# Antibody Fv variants against an Actinomycetes anti-sigma factor antagonist

The binder covered a surface of the Actinomycetes anti-sigma factor antagonist made up of strands bearing hydrophobic and arginine side chains, an adjacent helix presenting an aspartate, and loops near both ends of the chain. The structures and binding outcomes described here were predicted computationally, not measured.

Target sequence: MSETTERPLRPGGLAIRSGAVGSLVLVRLSGALDLATADDLADVLDTQLRTGRDIVLDCTGLDFMAVVGMSLMLGTHRAARAKGRRLIVVTGGNRAVLRPLSVTRVDVLLHLAASIDDACAELSGLAPGSRG

Starting design: VH: EVQLQQSGPELVQPGASVKISCKTSGYTFTDHMIHWVKQSHGKSLEWIGGINPEDGDTSYKQSFKDKATLTVDKSSSTAYMELNSLTSEDSAVYYCATSNFDYWGQGTLVTVSA VL: DILLTQSPAILSVSPGERVSFSCRASQSVSPVFHWFQQRINGSPRLLIEYVIFSASGIPSRFSGSGSGTDFTLTINSVESEDIADYYCQQTLLTVPTFGSGTKLEIK

Structure prediction before any mutation:
Amino acid sequence: MSETTERPLRPGGLAIRSGAVGSLVLVRLSGALDLATADDLADVLDTQLRTGRDIVLDCTGLDFMAVVGMSLMLGTHRAARAKGRRLIVVTGGNRAVLRPLSVTRVDVLLHLAASIDDACAELSGLAPGSRG
Amino acid sequence: EVQLQQSGPELVQPGASVKISCKTSGYTFTDHMIHWVKQSHGKSLEWIGGINPEDGDTSYKQSFKDKATLTVDKSSSTAYMELNSLTSEDSAVYYCATSNFDYWGQGTLVTVSA
Amino acid sequence: DILLTQSPAILSVSPGERVSFSCRASQSVSPVFHWFQQRINGSPRLLIEYVIFSASGIPSRFSGSGSGTDFTLTINSVESEDIADYYCQQTLLTVPTFGSGTKLEIK
């Protein structure tokens, strides 16, 4: 599918925009990832895992991320690896994502990237952050 | 609302230098890189370089390394591009843009008189 | 540097028609590929980022598609305000590059 899929934004909620482009799927988040919204993201990630593509999860737009969000990322990482694929989590400089990942040490269990562009360069075999 | 306001048009003689300003507002200046783009004679857009306002780190397209110098002034939230040793081939509209190219200045016309 | 080749140089269509803009990259850039609109005397305006994602405030009649080296911007029903030049861009490598542009005219 070349067209983006968007879930409706709920008050205090999570907006998810996703779509496949060639050999990967971009899943882009904004808002809060917590107990109230995690099931919406889980549904999207489960659907994308069935496509057999690498997943780039863009978290740069998150205002907040609870433990359930980190658990979902770890579960998706494991499921992707089981299929010979990768989950790359894009954090940028977003402290709302980086701080909980660092405090829990989940950051060392995931494949993180500073930008979508860096994540895609890595998937193409280019060096991250210093491409070309 | 994010805005990038560039300095006005420049008419200069060959061999001179110009310094174009790009004053930003509506966001935290140090959160995003500033890119500079050349548009020759109503045609191609060509990336010149970018600067990270937080630490002043720059990157340049190789062909512009000896032509352009990018700087910032954090206190005024303003980015600058200086073009040196101007020739008629430098006559163009020059734009500044934010890191994702989602906000652009209005452009600065530089005309190098023959 | 990655060369982006846009064709044709000019598209001439009637209001309400569907139009497609083509851009070909000299090597694979998917999905780090974007589309811009530039109206006369205006600055470039981001339309579509990462091949398929509309930028904020962009009308739903604009859509993007493609992968690898071949990319398409589509307007499903052209309006008079769409008269502009359209540029493709890649940012995969450290030196962003733009296509030469396609001018949209209304008959």
């Amino acid at each position: 599918m070349s067209e983006t899929t968007e879930r409706p934004l709920r008050p205090g909620g999570l907006a998810i925009r996703s779509g496949a482009v060639g050999s990967l799927v971009l899943v882009r988040l904004s808002g809060a990832l917590d107990l109230a919204t995690a099931d919406d993201l889980a549904d999207v990630l489960d659907t994308q895992l069935r496509t057999g593509r690498d997943i780039v999860l863009d978290c740069t737009g998150l205002d907040f991320m609870a433990v359930v969000g980190m658990s979902l990322m770890l579960g998706t990482h494991r499921a992707a690896r089981a299929k010979g694929r990768r989950l790359i989590v894009v954090t940028g400089g977003n402290r709302a994502v980086l701080r909980p990942l660092s405090v829990t040490r989940v950051d060392v269990l995931l494949h993180l990237a500073a930008s979508i562009d860096d994540a895609c360069a890595e998937l193409s075999g280019l060096a991250p952050g210093s491409r070309g | 609302e994010v805005q990038l306001q560039q300095s006005g048009p420049e008419l200069v003689q060959p061999g001179a230098s110009v310094k174009i300003s790009c004053k930003t507002s509506g966001y935290t200046f140090t959160d995003h890189m500033i890119h500079w783009v050349k548009q020759s004679h109503g045609k191609s857009l060509e990336w010149i370089g970018g600067i990270n306002p937080e630490d002043g780190d720059t990157s340049y397209k190789q062909s512009f390394k000896d032509k352009a110098t990018l700087t910032v002034d954090k206190s005024s939230s303003t980015a600058y591009m200086e073009l040196n040793s101007l020739t008629s081939e430098d006559s163009a509209v020059y734009y500044c843009a934010t890191s994702n190219f989602d906000y652009w200045g209005q452009g600065t016309l530089v005309t190098v008189s023959a | 540097d990655i060369l982006l080749t846009q064709s044709p140089a000019i598209l001439s269509v009637s209001p309400g028609e569907r139009v497609s803009f083509s851009c070909r990259a000299s090597q694979s850039v998917s999905p780090v590929f974007h589309w811009f609109q530039q109206r006369i005397n205006g600055s470039p305006r981001l339309l579509i980022e990462y091949v398929i994602f509309s930028a904020s405030g962009i009308p739903s009649r604009f859509s993007g598609s493609g992968s690898g080296t071949d990319f398409t911007l589509t307007i499903n029903s052209v309006e008079s305000e769409d008269i502009a030049d359209y540029y493709c861009q890649q940012t995969l490598l450290t030196v962003p590059t733009f296509g030469s542009g396609t001018k949209l005219e209304i008959k």

Residues are numbered sequentially along each chain, and binder residues are marked VH or VL. In the starting design, CDR-L2 lay across the target strands, CDR-L1 reached both strands and helix, and CDR-L3 met the helix and C-terminal tail. Each candidate was compared with its parent, the best design up to that point.

## VL E49D/Y50K

Framework residue VL E49 formed a salt bridge with target R28, while VL Y50 in CDR-L2 contacted target L26, R28 and I116 and hydrogen-bonded to D117. Changing them to aspartate and lysine greatly reduced predicted binding. The candidate could not be placed reliably on the target. A shorter acid and the loss of the aromatic ring may both have contributed.

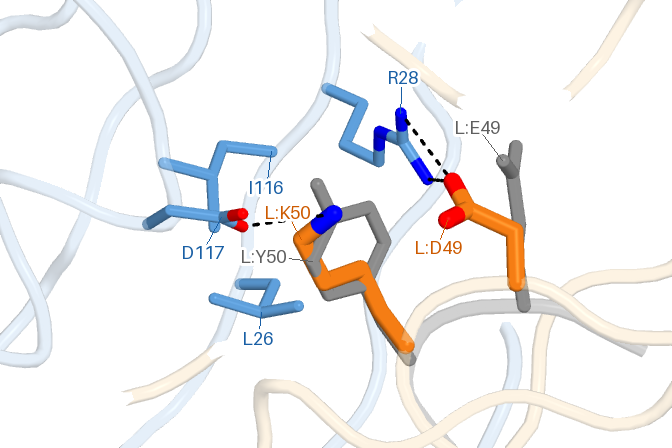
VL E49D/Y50K beside target L26, R28, I116 and D117, with old side chains in gray, new ones in orange and target residues in blue. The close-ups each come from a single predicted structure, whose polar contacts are dashed; some don't hold up in repeat predictions, and the text doesn't count them.

## VL L92Y

VL L92 in CDR-L3 rested against target A121 and L126. With tyrosine in its place, predicted affinity was much lower. The ring still reached L126 but lost A121, suggesting that it fitted less well than leucine against the helix.

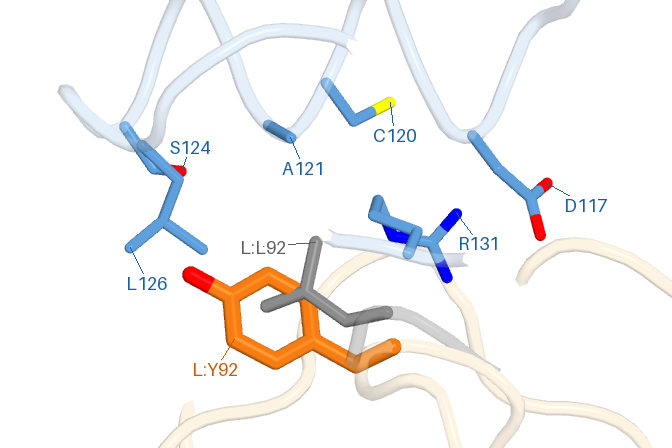
VL L92Y with target C120, A121, S124 and L126.

## VL F53K/L92M

Lysine replaced VL F53, which spanned target T4, R17, S18, L26 and R28 from CDR-L2, and methionine replaced VL L92 beside target A121 and L126. Predicted binding fell sharply, and no dependable binding geometry emerged. A positive charge near the target arginines was a plausible cause, although this candidate did not separate the mutations.

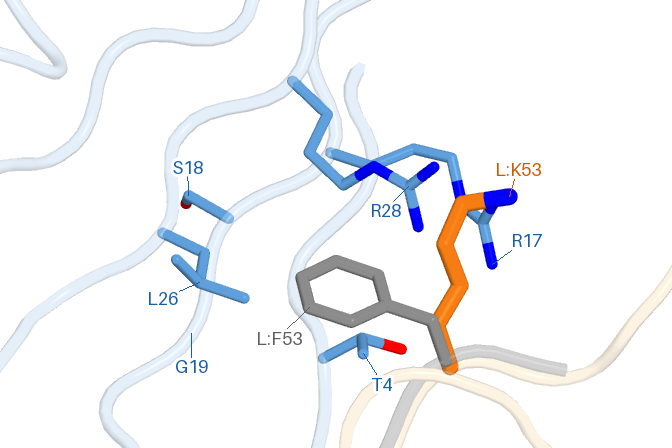
VL F53K laid onto the parent's pose, with target T4, R17, S18, L26 and R28.

## VL F53Y

This mutation added a hydroxyl to the VL F53 ring, which lay against target T4, R17, S18, L26 and R28. The candidate had far lower predicted affinity. Its placement was too uncertain for contacts to explain the result, but the site may have lacked room or a partner for the hydroxyl.

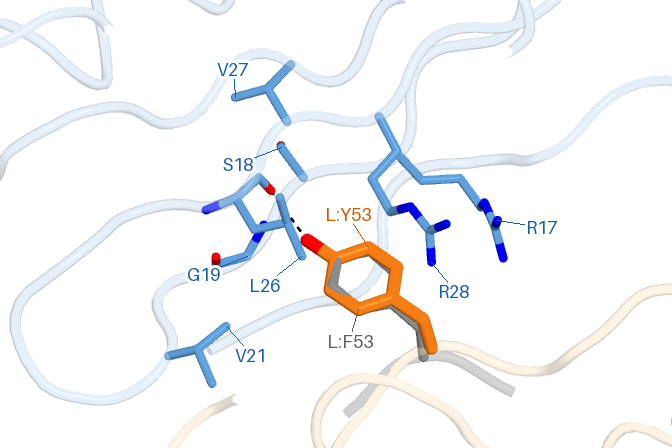
VL F53Y with target R17, S18, G19, L26 and R28.

## VL V51Y/L93I

VL V51 in CDR-L2 touched target V21, and VL L93 in CDR-L3 only grazed target L126 and R131. Substituting tyrosine and isoleucine strongly reduced predicted binding. VL Y51 retained the V21 contact, and both it and VL S30 gained hydrogen bonds to the backbone of target G22. Meanwhile, VL I93 and VL T94 lost touch with target R131. The added bonds apparently did not offset the cost of one or both mutations.

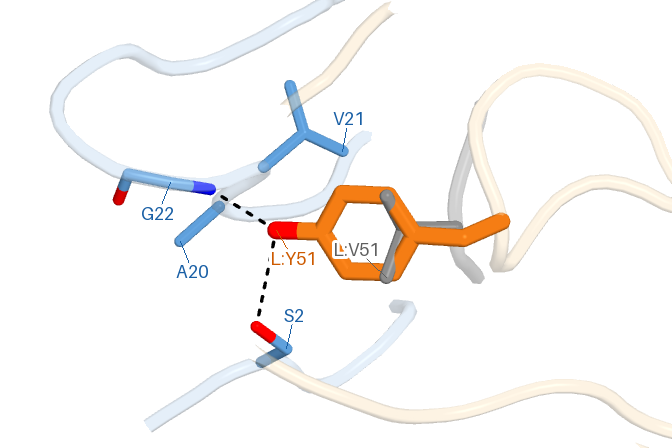
VL V51Y with target S2, A20, V21 and G22.

## VL L92N

Asparagine, similar in size but polar, replaced VL L92 against target A121 and L126. Predicted affinity dropped steeply. The new side chain made no lasting contact, and VL T94 no longer rested on target S130 and R131. A hydrophobic residue here probably helped hold CDR-L3 against the tail.

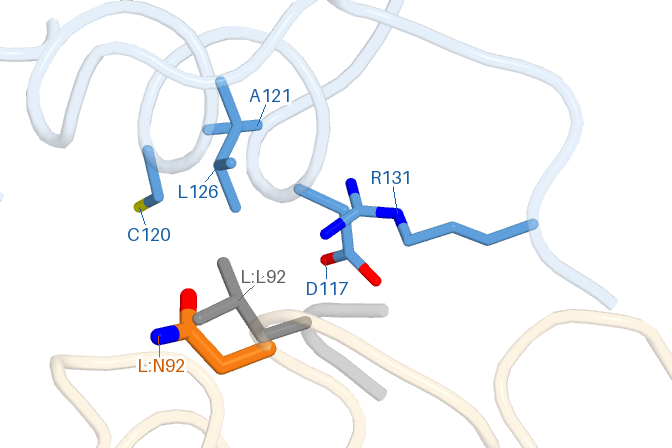
VL L92N with target C120, A121, L126 and R131.

## VL V95P

VL V95 in CDR-L3, which had no consistent contact with the target, was changed to proline. Predicted binding improved, and the candidate became the parent. Proline also stayed clear of the target, and VL T94 lost its packing against target S130, so contacts did not explain the gain. By restricting the backbone, proline may have favored a suitable loop conformation.

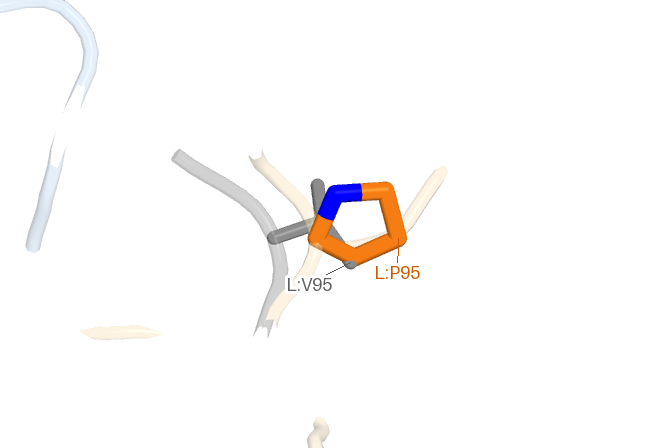
VL V95P, with no target residue close enough to be drawn.

## VL F53W

Tryptophan enlarged the ring with which VL F53 met target T4, R17, S18, L26 and R28. A large reduction in predicted binding followed. The indole kept all of these neighbors except T4, but VL I52 lost target G19 and VL S54 lost its backbone hydrogen bond to target R17. The extra bulk seemed to disturb the seating of CDR-L2.

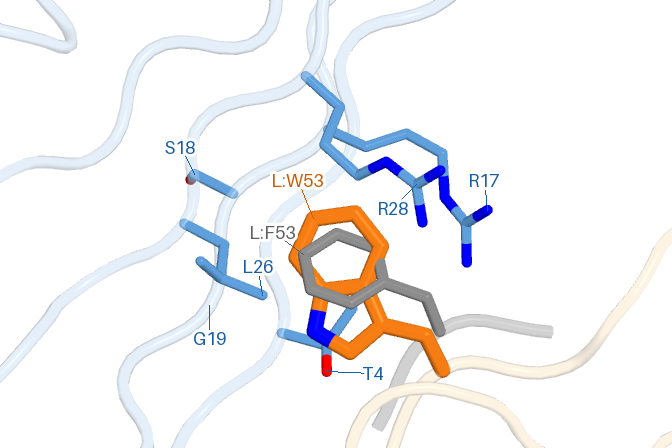
VL F53W with target T4, R17, S18, G19, L26 and R28.

## VL Y50F

VL Y50 lay against target L26, R28, I116 and D117 and hydrogen-bonded to the aspartate. Removing its hydroxyl lowered predicted affinity. Phenylalanine preserved the other contacts but no longer engaged D117, which suggested that the hydrogen bond contributed beyond the packing of the ring.

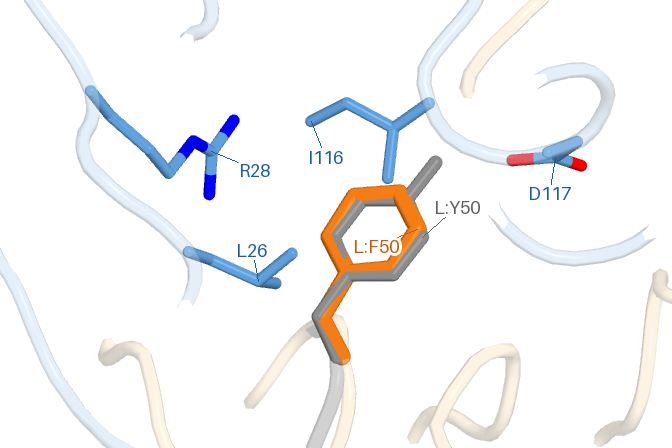
VL Y50F with target L26, R28, I116 and D117.

## VL P31A

VL P31 in CDR-L1 sat against target V21, L24 and C120. Alanine gave much higher predicted affinity and was carried forward. It touched only V21, which framework residue VL S67 now also reached. Removing the rigid proline ring may have let the loop and nearby framework settle more favorably on the strand.

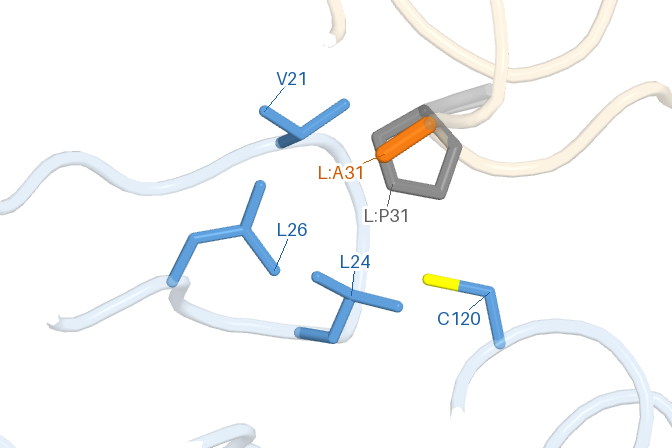
VL P31A with target V21, L24, L26 and C120.

## VL L92M/L93I

Methionine replaced VL L92 at target A121 and L126, and isoleucine replaced VL L93, which brushed target L126. Predicted binding was essentially unchanged, and the parent was retained. Methionine kept the leucine's contacts, VL I93 skimmed target L126 and R131, and VL T94 lost a hydrogen bond to the backbone of target S130. A flexible, nonpolar side chain appeared to be an adequate substitute for VL L92.

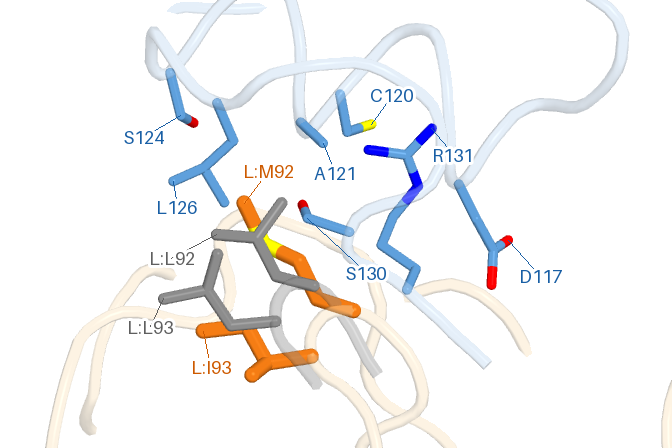
VL L92M/L93I with target A121, L126, S130 and R131.

## VL V32R

VL V32 in CDR-L1 contacted D117 and C120 on the target helix. With arginine there, predicted binding was greatly reduced. Although a salt bridge formed with D117, the C120 contact disappeared and the binder shifted. Target L26 passed from VL Y50 to VL I52, VL F53 lost target S18, and VL S67 lost target V21. Accommodating the long side chain probably cost more than the charge pair returned.

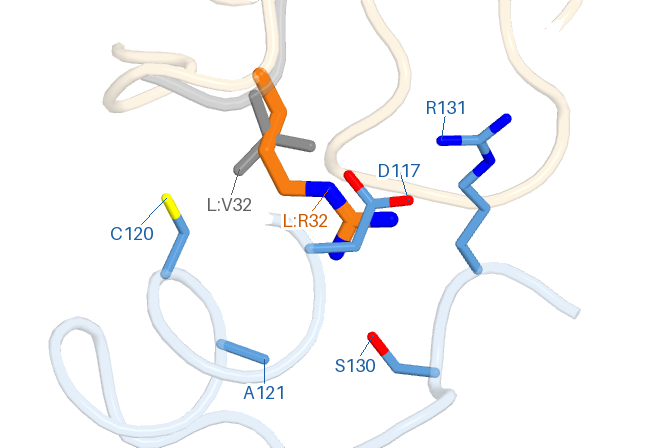
VL V32R with target D117, C120 and A121.

## VH N100R/VL F33L

Neither VH N100 in CDR-H3 nor VL F33 in CDR-L1 made a persistent target contact. Mutating them to arginine and leucine raised predicted affinity, and both entered the parent. VL L33 remained out of contact, VH R100 lay near the similarly charged target R28, and VL L92 gained a backbone hydrogen bond to target R131. Because neighboring positive charges normally repel, the benefit may have been indirect, and it could not be assigned to either mutation.

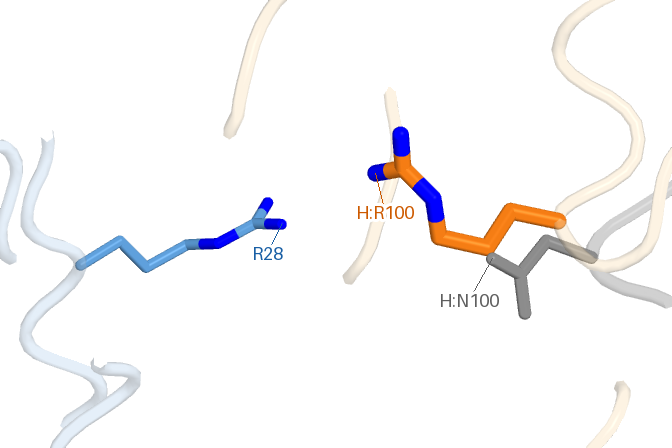
VH N100R with target R28.

## VL A31V/T94Y

VL A31 touched target V21, and VL T94 in CDR-L3 hydrogen-bonded to the backbone of target S130. The candidate with valine and tyrosine at these positions had lower predicted affinity. Valine added target L24, while tyrosine lay against target R131 and G132 and made a hydrogen bond between its own backbone and that of S130. However, VL F53 lost target T4 and VL S67 lost target V21, so one or both larger side chains may have compromised the fit elsewhere.

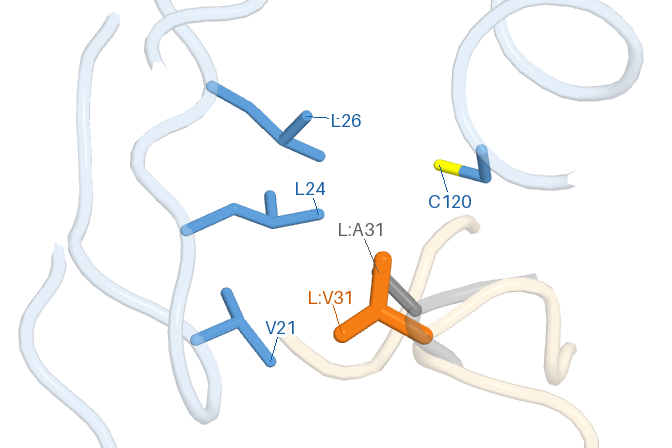
VL A31V with target V21, L24, L26 and C120.

## VL T94G

Glycine replaced VL T94, the hydrogen-bond partner of the target S130 backbone. Predicted binding stayed about the same, and the mutation was not kept. Glycine made only glancing contact with target R131. VL F53 lost target T4 and S18, and VL I52 took over target L26 from VL Y50. The bond to S130 therefore seemed dispensable.

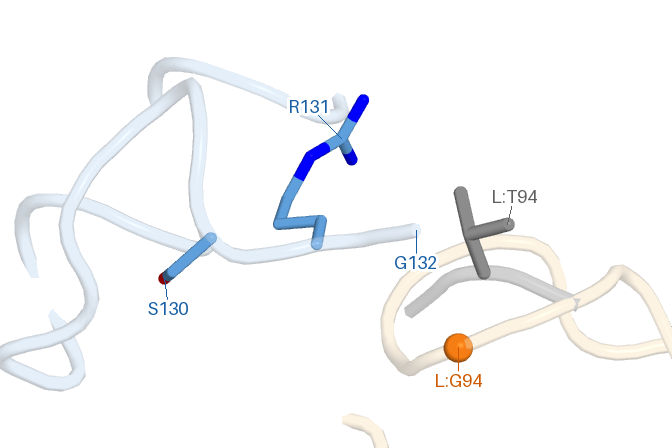
VL T94G with target S130, R131 and G132.

## VH S99T/VL A31M

VH S99 in CDR-H3, marginally in contact with target G132, became threonine, and VL A31, against target V21, became methionine. Predicted affinity was comparable to that of the parent, which remained in place. Threonine did not engage the target, whereas methionine reached target V21, L24 and L26. The site apparently had room for a long, flexible side chain, though the pair brought no net benefit.

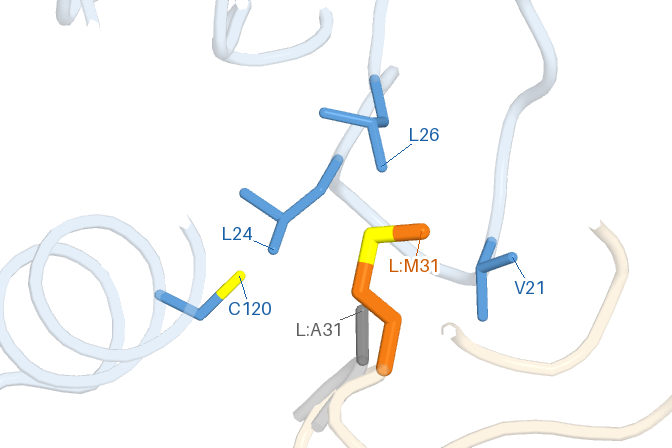
VL A31M with target V21, L24, L26 and C120.

## VH R100G/VL Y50L

VH R100 lay near target R28, and VL Y50 contacted target L26, R28 and I116 while hydrogen-bonding to D117. Replacing them with glycine and leucine severely reduced predicted binding. Glycine had no stable contact, and leucine retained only L26 and I116. Loss of the tyrosine's link to R28 and D117 was a likely contributor, consistent with VL Y50F, but an effect of the VH mutation could not be excluded.

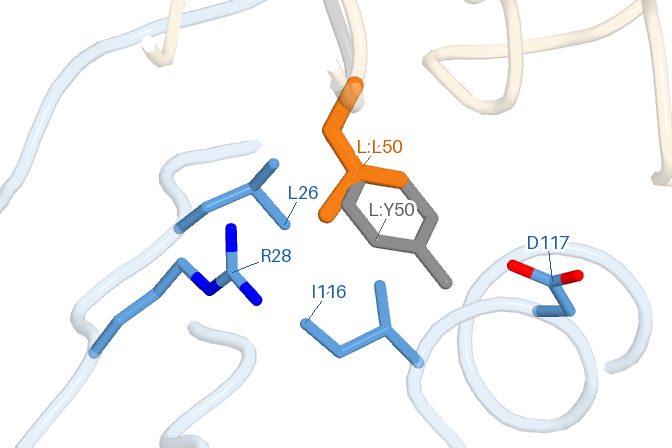
VL Y50L with target L26, R28, I116 and D117.

## VH N100R with VL P31A/F33L/V95P

The best design overall carried VH N100R and VL P31A/F33L/V95P. Its predicted binding was greatly improved over the starting design, and its interface was modelled with confidence.

Final design: VH: EVQLQQSGPELVQPGASVKISCKTSGYTFTDHMIHWVKQSHGKSLEWIGGINPEDGDTSYKQSFKDKATLTVDKSSSTAYMELNSLTSEDSAVYYCATSRFDYWGQGTLVTVSA VL: DILLTQSPAILSVSPGERVSFSCRASQSVSAVLHWFQQRINGSPRLLIEYVIFSASGIPSRFSGSGSGTDFTLTINSVESEDIADYYCQQTLLTPPTFGSGTKLEIK

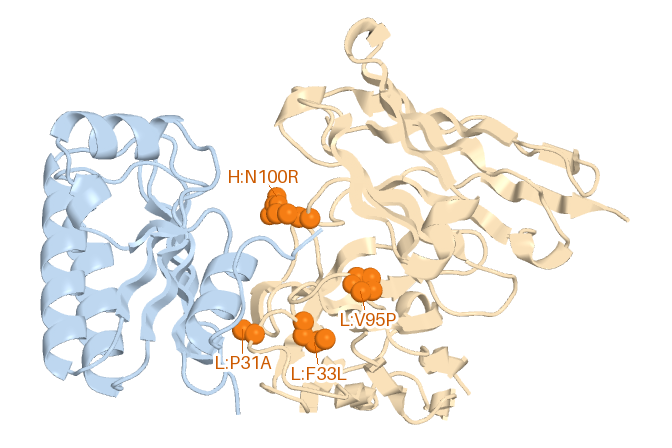
The whole final complex, with the target in pale blue, the binder in pale orange and side chains that differ from the start as orange spheres.

## What the predictions favored

The predictions favored an interface carried by VL and centered on target V21, L26, R28 and D117. Tyrosine was preferred at VL 50, where its ring met L26, R28 and I116 and its hydroxyl could bond to D117, next to the salt bridge between VL E49 and target R28. VL 53 called for phenylalanine, as even closely related aromatics fared much worse. Against the helix, valine suited VL 32, and leucine or methionine suited VL 92.

Around this core, the predictions preferred alanine to proline at VL 31 and proline to valine at VL 95, possibly through loop conformation. VH R100 and VL L33 were favored as a pair, and VL 94 tolerated the loss of its side chain.

The changes to avoid were those that altered either CDR-L2 aromatic, put a polar or bulky aromatic residue at VL 92, or introduced arginine at VL 32. New hydrogen bonds and salt bridges did not raise predicted affinity when they came at the expense of existing packing.